# Mutating a minibinder against cytosine deaminase

The target is cytosine deaminase.

Target sequence: MRRARFWAGGHNQRIQKSSPTLHAEIAALEGAGRQKADVYRTATLYTTLSPCSMCTGAILLYKIPRVVVGENVNFKGDEDLLRDRGVEVIIVDDQDCKDLMRRFIEERPEEWNEDIGEAA

Starting binder: QDEEATAWALLLQRAGHGAYAAVAFPDPEEPPDYGVPIDLYDDSAVLTFRFPDGSEAEVEVSYSRLPEALELLDGWAESPEETAEEILRRFSQ

The two are predicted to dock like this:
């Protein structure tokens, strides 16, 4: 029995592509490719971590109606802005997502600070 | 309770990457021109490679090996045919 279908996915590719903008959400949208606006208006974006302001801008630009967030403990982005603009935001509060991000932050703190625009 | 969100969480856990995201389109009548839809079943996942010329191929991947397949899939956007061939080679057994 099929439980779910995803069309595109991606991980954070800032290091792999030497890119200042390829957070996981942006990478997933790149994988979905160039689509007409009506296609995005039916989409759900799933992400392990609360979306930062850059990714929120992409969600709002394409009017993506629904975002499912794994956790917002290690980082909480612009969830309030998304909700104010009519986007349904669901926080799963998934322990595995929290543990994955905590481990990344502990192992790669300089990369994490760069990812969220902070100086060490 | 959202069963789709739960299955998505399992996919992300098995992807092995820290920050991960995915886009889902609930209406299959007008899918993107090409891409790699990933269907999650009770025991395994199925990757369907939809190429720009309209051709397709698919492969079933056990959940224990799904993170390996998803890591290889990073090459899809730049080299779709080579990416699909490598995944099919490793997982069509």
């Amino acid at each position: 029995m099929r439980r779910a279908r995803f069309w595109a996915g991606g991980h954070n590719q800032r290091i792999q592509k030497s890119s200042p903008t390829l957070h996981a959400e942006i990478a997933a949208l790149e994988g979905a490719g160039r689509q007409k606006a009506d296609v995005y208006r039916t989409a759900t974006l799933y992400t392990t971590l609360s979306p930062c302001s850059m990714c929120t801008g992409a969600i709002l630009l394409y009017k993506i109606p629904r975002v499912v967030v794994g956790e917002n403990v290690n980082f909480k982005g612009d969830e309030d802005l998304l909700r104010d603009r009519g986007v349904e935001v669901i926080i799963v509060d998934d322990q595995d997502c929290k543990d994955l991000m905590r481990r990344f932050i502990e192992e790669r703190p300089e990369e994490w600070n760069e990812d969220i625009g902070e100086a060490a | 309770q959202d069963e789709e969100a739960t299955a998505w969480a399992l996919l992300l856990q098995r992807a092995g990457h820290g920050a991960y995201a995915a886009v889902a389109f609930p209406d299959p009548e007008e899918p993107p021109d090409y891409g790699v839809p990933i269907d999650l079943y009770d025991d395994s996942a199925v990757l369907t490679f939809r190429f720009p010329d309209g051709s397709e191929a698919e492969v079933e991947v056990s959940y224990s090996r799904l993170p390996e397949a998803l890591e290889l899939l990073d090459g899809w956007a730049e080299s779709p045919e080579e990416t699909a061939e490598e995944i099919l080679r490793r997982f069509s057994q």

Every structure and binding outcome here is a computed prediction, not a measurement.

## Q13E/A21M

Binder Q13, in the first helix, only grazes target D96. A21, in the first strand, makes a backbone hydrogen bond with target G10 and rests against target A24, E25 and T47. Does Q13E/A21M undermine what the starting design does well?

No, it is predicted to keep pace. E13 finds no lasting partner, while M21 lies against target G10 and H11 and hydrogen-bonds to T48 through backbone. Nearby backbone bonds are lost, so gains and losses may cancel. The starting design remains the baseline.

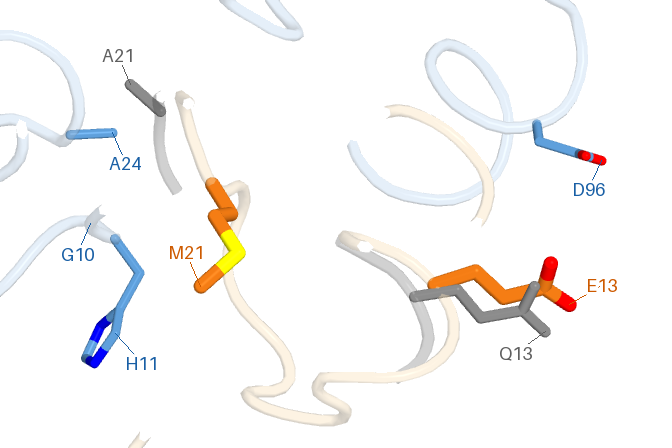
A21M and Q13E near target G10, H11, A24 and D96, with the old binder overlaid on the new pose, old side chains in gray, new ones in orange and target residues in blue. Each close-up shows one of several predicted models, with close polar atoms joined by dashes; the text counts only contacts that most of the models share.

## P37F/E71Y

Binder P37, in the second strand, sits against target R5 and W7. E71, in the second helix, has no consistent contact. If we introduce P37F/E71Y, does predicted binding go down?

No, it goes up. F37 keeps both partners, Y71 reaches target H11, and binder V36 gains a backbone bond with target A8. Phenylalanine may suit the strand and the neighboring tryptophan better than proline does, though either mutation could be responsible. Both enter the baseline.

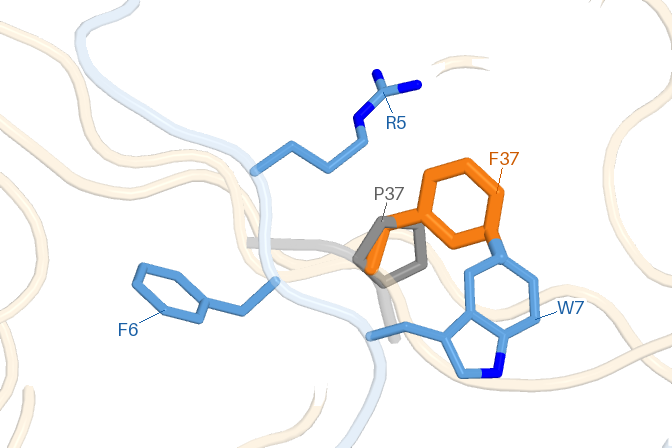
P37F beside target R5, F6 and W7.

## A15F/I38F

Binder A15, in the first helix, has a backbone hydrogen bond to target H11. I38, in the second strand, pairs its backbone with target F6. How would A15F/I38F change the binder's engagement with the target?

It sharply weakens predicted engagement, and no reliable complex emerges. There may be too little room for a ring at one or both positions, but there are no trustworthy contacts to check. The baseline stays.

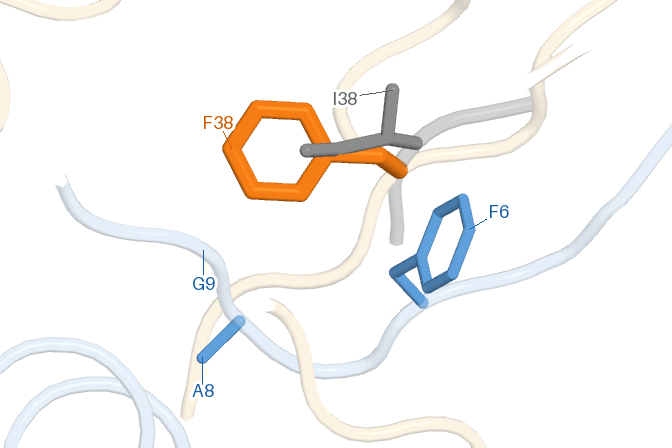
I38F near target F6, A8 and G9.

## A24P/F37R

Binder A24, in the first strand, touches target F6 and Y46 and shares a backbone bond with T44. Binder F37 leans on target R5 and W7. Is A24P/F37R likely to make the binder stickier?

No, it is predicted to be far less sticky, and its placement becomes uncertain. Proline lacks the backbone NH used in strand pairing, and arginine would put a positive charge beside target R5. Either could be the cause, and neither is kept.

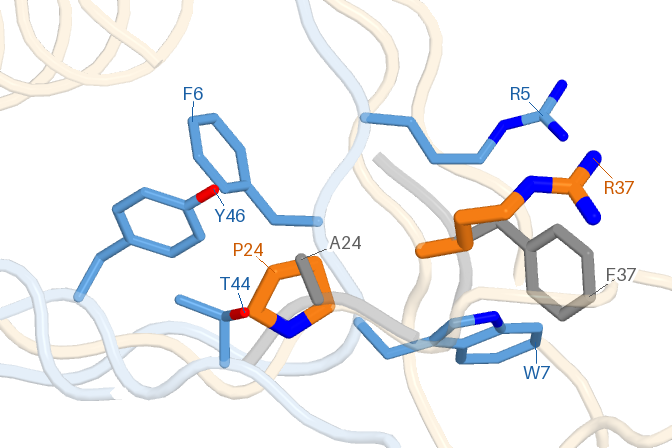
A24P and F37R with target R5, F6, W7, T44 and Y46.

## G16A/D74T

Binder G16, in the first helix, brushes target L100. D74, in the second, hydrogen-bonds to target H11, including its backbone, and touches target Q13. Is the effect of G16A/D74T on predicted affinity enhancing, neutral or detrimental?

Detrimental. A16 still only brushes L100. T74 keeps a hydrogen bond to H11 but loses the one to its backbone, and binder A15 and Y71 also let go of H11. A looser hold on this histidine may explain the decline. The baseline stands.

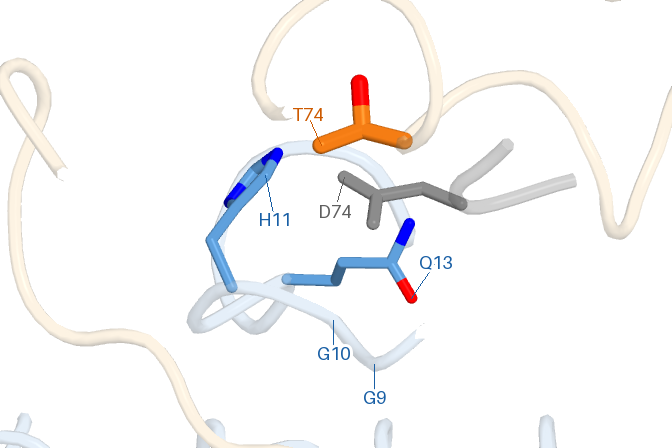
D74T beside target G9, G10, H11 and Q13.

## V23A/F37W

Binder V23, in the first strand, pairs its backbone with target W7 and nestles against A28 and A32. Binder F37 covers target R5 and W7. Does V23A/F37W undermine what the baseline does well?

Yes, the prediction says it does. W37 retains the same partners, but A23 only skims target A8, A28 and L45 and loses its backbone bond. Valine's bulk and preference for strands are probably missed, although the tryptophan may contribute. Both mutations are dropped.

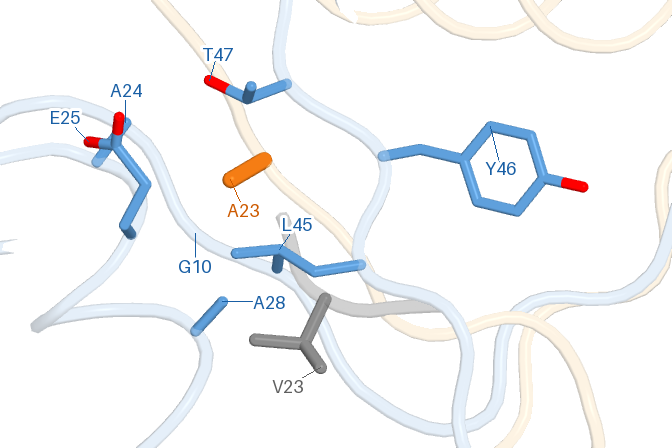
V23A near target G10, A24, E25, A28, L45, Y46 and T47, with the old binder overlaid on the new pose.

## F25Q

Binder F25, in the loop after the first strand, touches target W7, V39, Y40 and A43. With F25Q, does predicted binding go down?

No, it holds steady. Q25 gives up those contacts for a hydrogen bond to target T42, and binder V23 shifts from target A28 to W7. This spot seems to accept either nonpolar packing or a polar bond. With no clear gain, the baseline keeps F25.

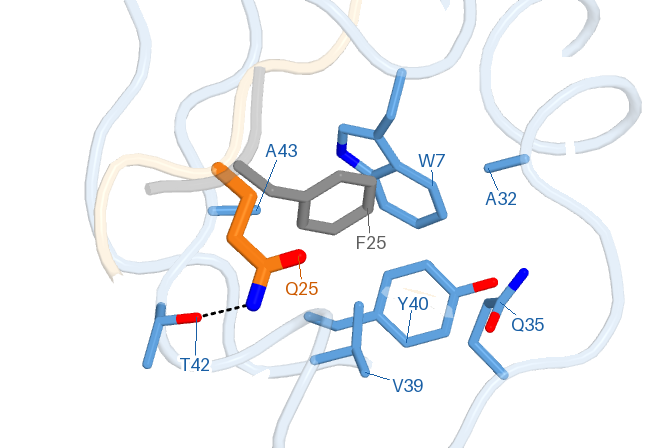
F25Q among target W7, A32, Q35, V39, Y40, T42 and A43.

## A22K/L40A

Binder A22 and L40, one in each strand, both touch target F6. A22 also pairs its backbone with target Y46, and L40 with R3 and A4. How would A22K/L40A change engagement?

Predicted engagement becomes much weaker, with no dependable bound structure. A long, charged lysine may not fit where alanine sat, and trimming the leucine would remove nonpolar cover from F6. The step cannot separate the two, and the baseline is unchanged.

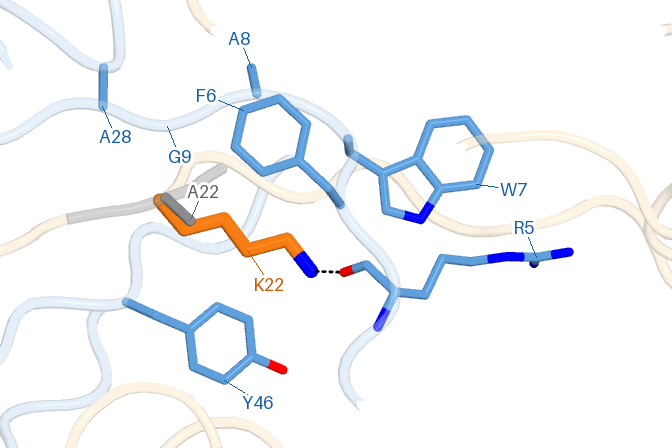
A22K near target R5, F6, W7, A8, G9, A28 and Y46.

## A21G/A22S

Binder A21 and A22 make backbone bonds with target G10 and Y46, respectively. A21 also meets target A24, E25 and T47, and A22 meets F6. Is A21G/A22S likely to make the binder stickier?

No, likely less sticky, according to the prediction. G21 only grazes target G10 and A24, and S22 hardly reaches Y46. Both backbone bonds disappear, perhaps because added flexibility and polarity unsettle a snug strand. The alanines stay.

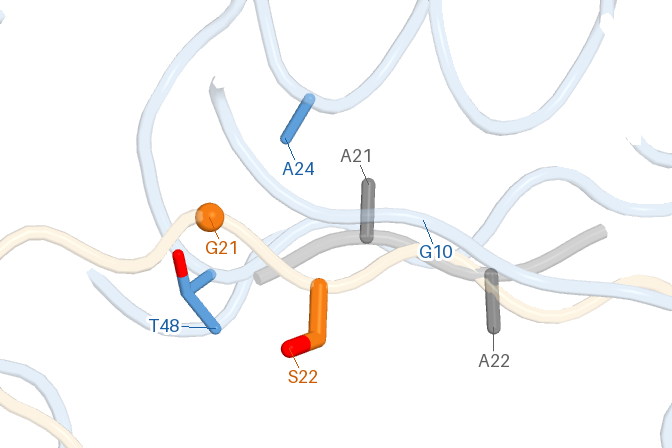
A21G and A22S near target G10, A24 and T48, with the old binder overlaid on the new pose.

## A22Q/F37L

Binder A22 touches target F6 and pairs with Y46, while F37 rests on target R5 and W7. Would A22Q/F37L enhance predicted affinity, leave it alone or harm it?

It harms it. Q22 keeps the backbone bond and leans on Y46 but leaves F6, and L37 keeps the same partners. Binder A15 and D74 each lose a bond to target H11. Every replacement for A22 so far is polar and fares poorly, suggesting that alanine fits best, though each comes with a second mutation. The baseline holds.

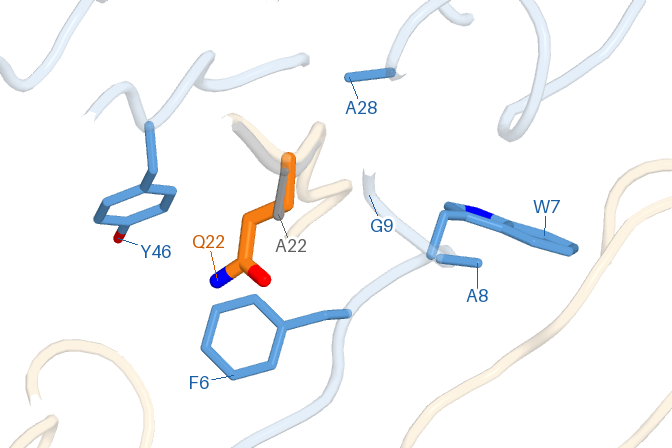
A22Q near target F6, W7, A8, G9, A28 and Y46.

## E4L/Y71Q

Binder E4, early in the first helix, touches and hydrogen-bonds to target Y46 and forms a salt bridge with R66. Binder Y71 lies against target H11. Does E4L/Y71Q undermine the baseline?

Yes, predicted binding suffers. L4 touches target V68 but can make neither polar interaction, and Q71 scarcely reaches H11. Losing the charge, the ring or both could account for it, so neither mutation carries forward.

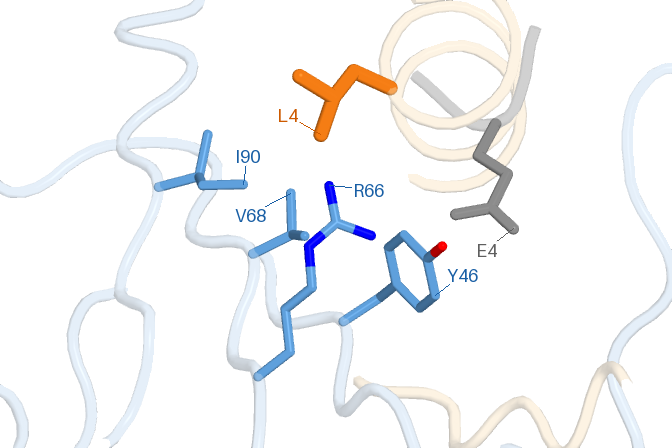
E4L near target Y46, R66, V68 and I90.

## Q13F/A19M

In the current baseline, binder Q13 hydrogen-bonds to target D96. A19, in the loop before the first strand, has a backbone bond with target N12. If we introduce Q13F/A19M, does predicted binding go down?

No, it rises substantially. F13 settles against target Y46, T47, T48 and C97. M19 keeps the backbone bond and adds side-chain contact with target N12, M101 and F104. The first helix also changes partners, with binder E4 and W8 now meeting target R3. Burying more nonpolar surface is the likely benefit, and the pair joins the baseline.

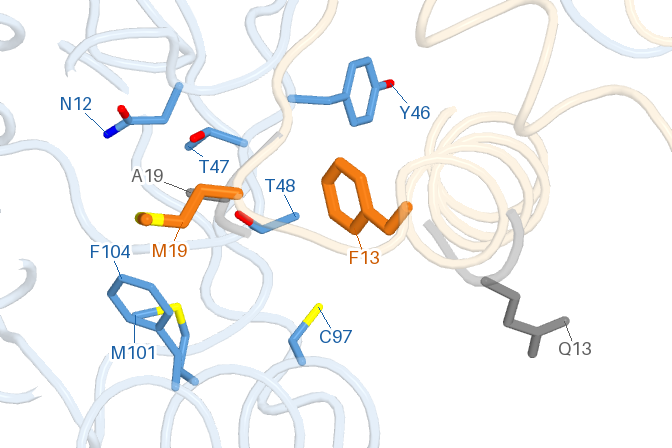
A19M and Q13F with target N12, Y46, T47, T48, C97, M101 and F104.

## L70S/D74L

In the second helix, binder L70 is only loosely in touch with target H11, while D74 hydrogen-bonds to that histidine and contacts target Q13. How would L70S/D74L change engagement?

It greatly weakens modeled engagement. S70 has no stable partner. L74 rests against target G10 and H11, but its side chain cannot hydrogen-bond, and binder G16 loses its own bond to H11. As with D74T, the aspartate seems hard to replace, though neither step changes it alone. The baseline stays.

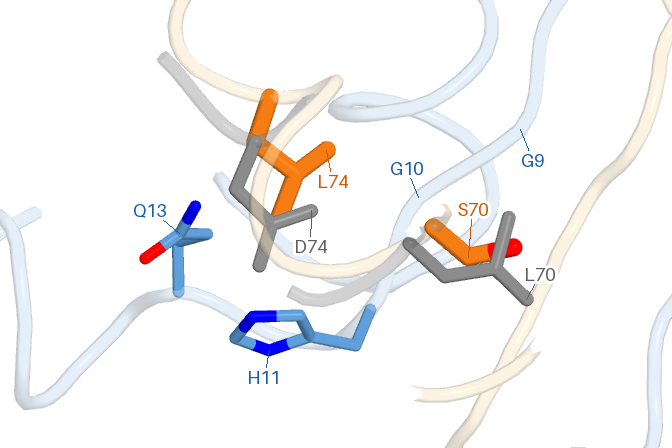
D74L and L70S near target G9, G10, H11 and Q13.

## G16S

Binder G16 now makes a backbone hydrogen bond to target H11. Is G16S likely to make the binder stickier?

Yes, it is predicted to be stickier. S16 keeps that bond and adds close contact with H11, while binder V23 gains a backbone bond with target A8. A small side chain may fill space beside the histidine. The earlier alanine came with D74T and a different baseline, so it is not a fair comparison. G16S enters the baseline.

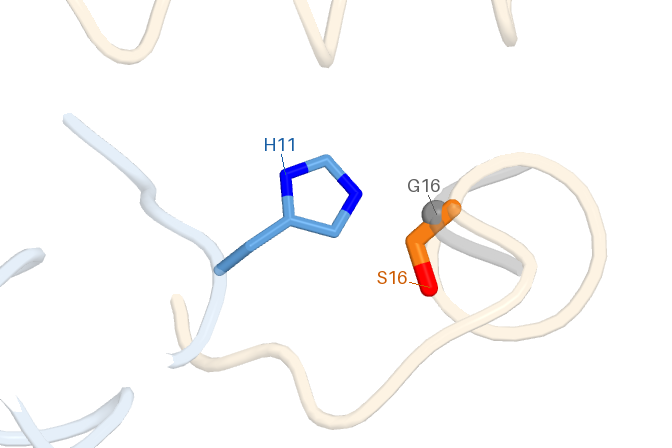
G16S beside target H11.

## F13H

Binder F13 sits against target Y46, T47, T48 and C97. Is F13H enhancing, neutral or detrimental to predicted affinity?

Strongly detrimental. H13 abandons that patch and hydrogen-bonds to target D96, as glutamine did. Binder E4 and W8 move back toward target R66 and Y46, respectively. This lone mutation shows how much F13 matters to the prediction, and suggests that the patch needs a nonpolar ring. F13 stays.

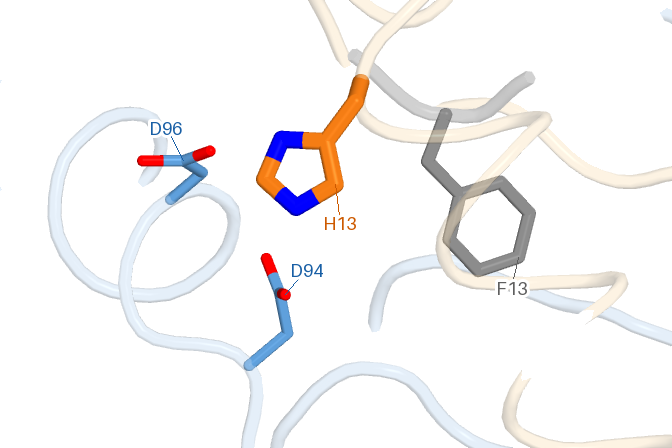
F13H near target D94 and D96, with the old binder overlaid on the new pose.

## M19G

Binder M19 pairs its backbone with target N12 and touches N12, M101 and F104. Does M19G undermine what the baseline does well?

Yes, predicted binding falls. G19 keeps the N12 bond and gains a backbone hydrogen bond to target T48, but the side-chain contacts vanish. Methionine's nonpolar packing appears to be worth more than the extra bond, so M19 remains.

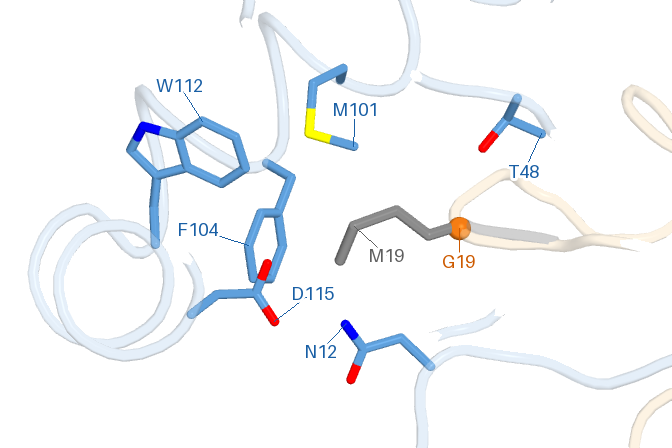
M19G near target N12, T48, M101, F104, W112 and D115.

## D2Q/F13R

Binder D2, near the N terminus, grazes target R66, and F13 occupies the patch of target Y46, T47, T48 and C97. With D2Q/F13R, does predicted binding go down?

Yes, it drops steeply. Q2 has no lasting contact. R13 forms a salt bridge with target D94 but leaves the patch, and binder E4 and W8 shift as they did with F13H. That resemblance points to losing phenylalanine as the main cause, although D2Q is not tested alone. Neither is kept.

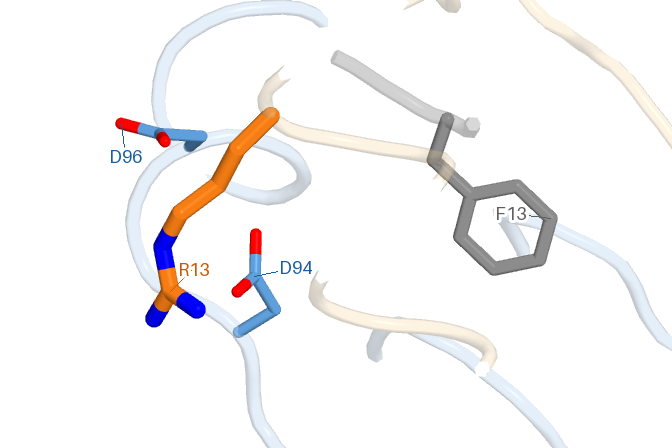
F13R near target D94 and D96, with the old binder overlaid on the new pose.

## What this target wants from a binder

The best design carries Q13F/G16S/A19M/P37F/E71Y. It has a confidently modeled interface and is predicted to bind far better than the start.

Final binder: QDEEATAWALLLFRASHGMYAAVAFPDPEEPPDYGVFIDLYDDSAVLTFRFPDGSEAEVEVSYSRLPEALYLLDGWAESPEETAEEILRRFSQ

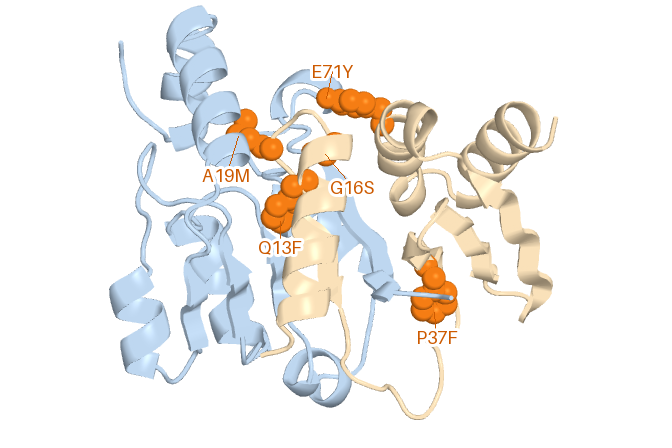
The final complex, with the target in pale blue, the binder in pale orange and side chains that differ from the start as orange spheres.

The predictions favor two binder strands that pair backbones with the target: residues 20–24 with target W7, A8, G10, T44, Y46 and T48, and residues 36–40 with target R3, A4, F6 and A8. Compact nonpolar side chains suit binder positions 21–24, with I38 and L40 retained opposite target F6. Steps that put proline, glycine or polar residues into 21–24, shrink V23 or L40, or add rings at 15 and 38 fare worse, though all involve paired mutations.

The clearest side-chain preferences are phenylalanine at binder 13, against target Y46, T47, T48 and C97, and methionine at 19, against target M101 and F104. Avoid trading these for polar bonds. Around target H11, the predictions favor serine at binder 16 and, less directly, aspartate at 74 and tyrosine at 71.

Binder F37 covers target R5 and W7, while position 25 tolerates phenylalanine or glutamine. Salt bridges complete the modeled interface: binder E4, D39 and D42 meet the target's N-terminal arginines, R14 meets target D94 and D96, and E78 meets target K17. Of these binder residues, only E4 is ever mutated, so their individual value remains uncertain.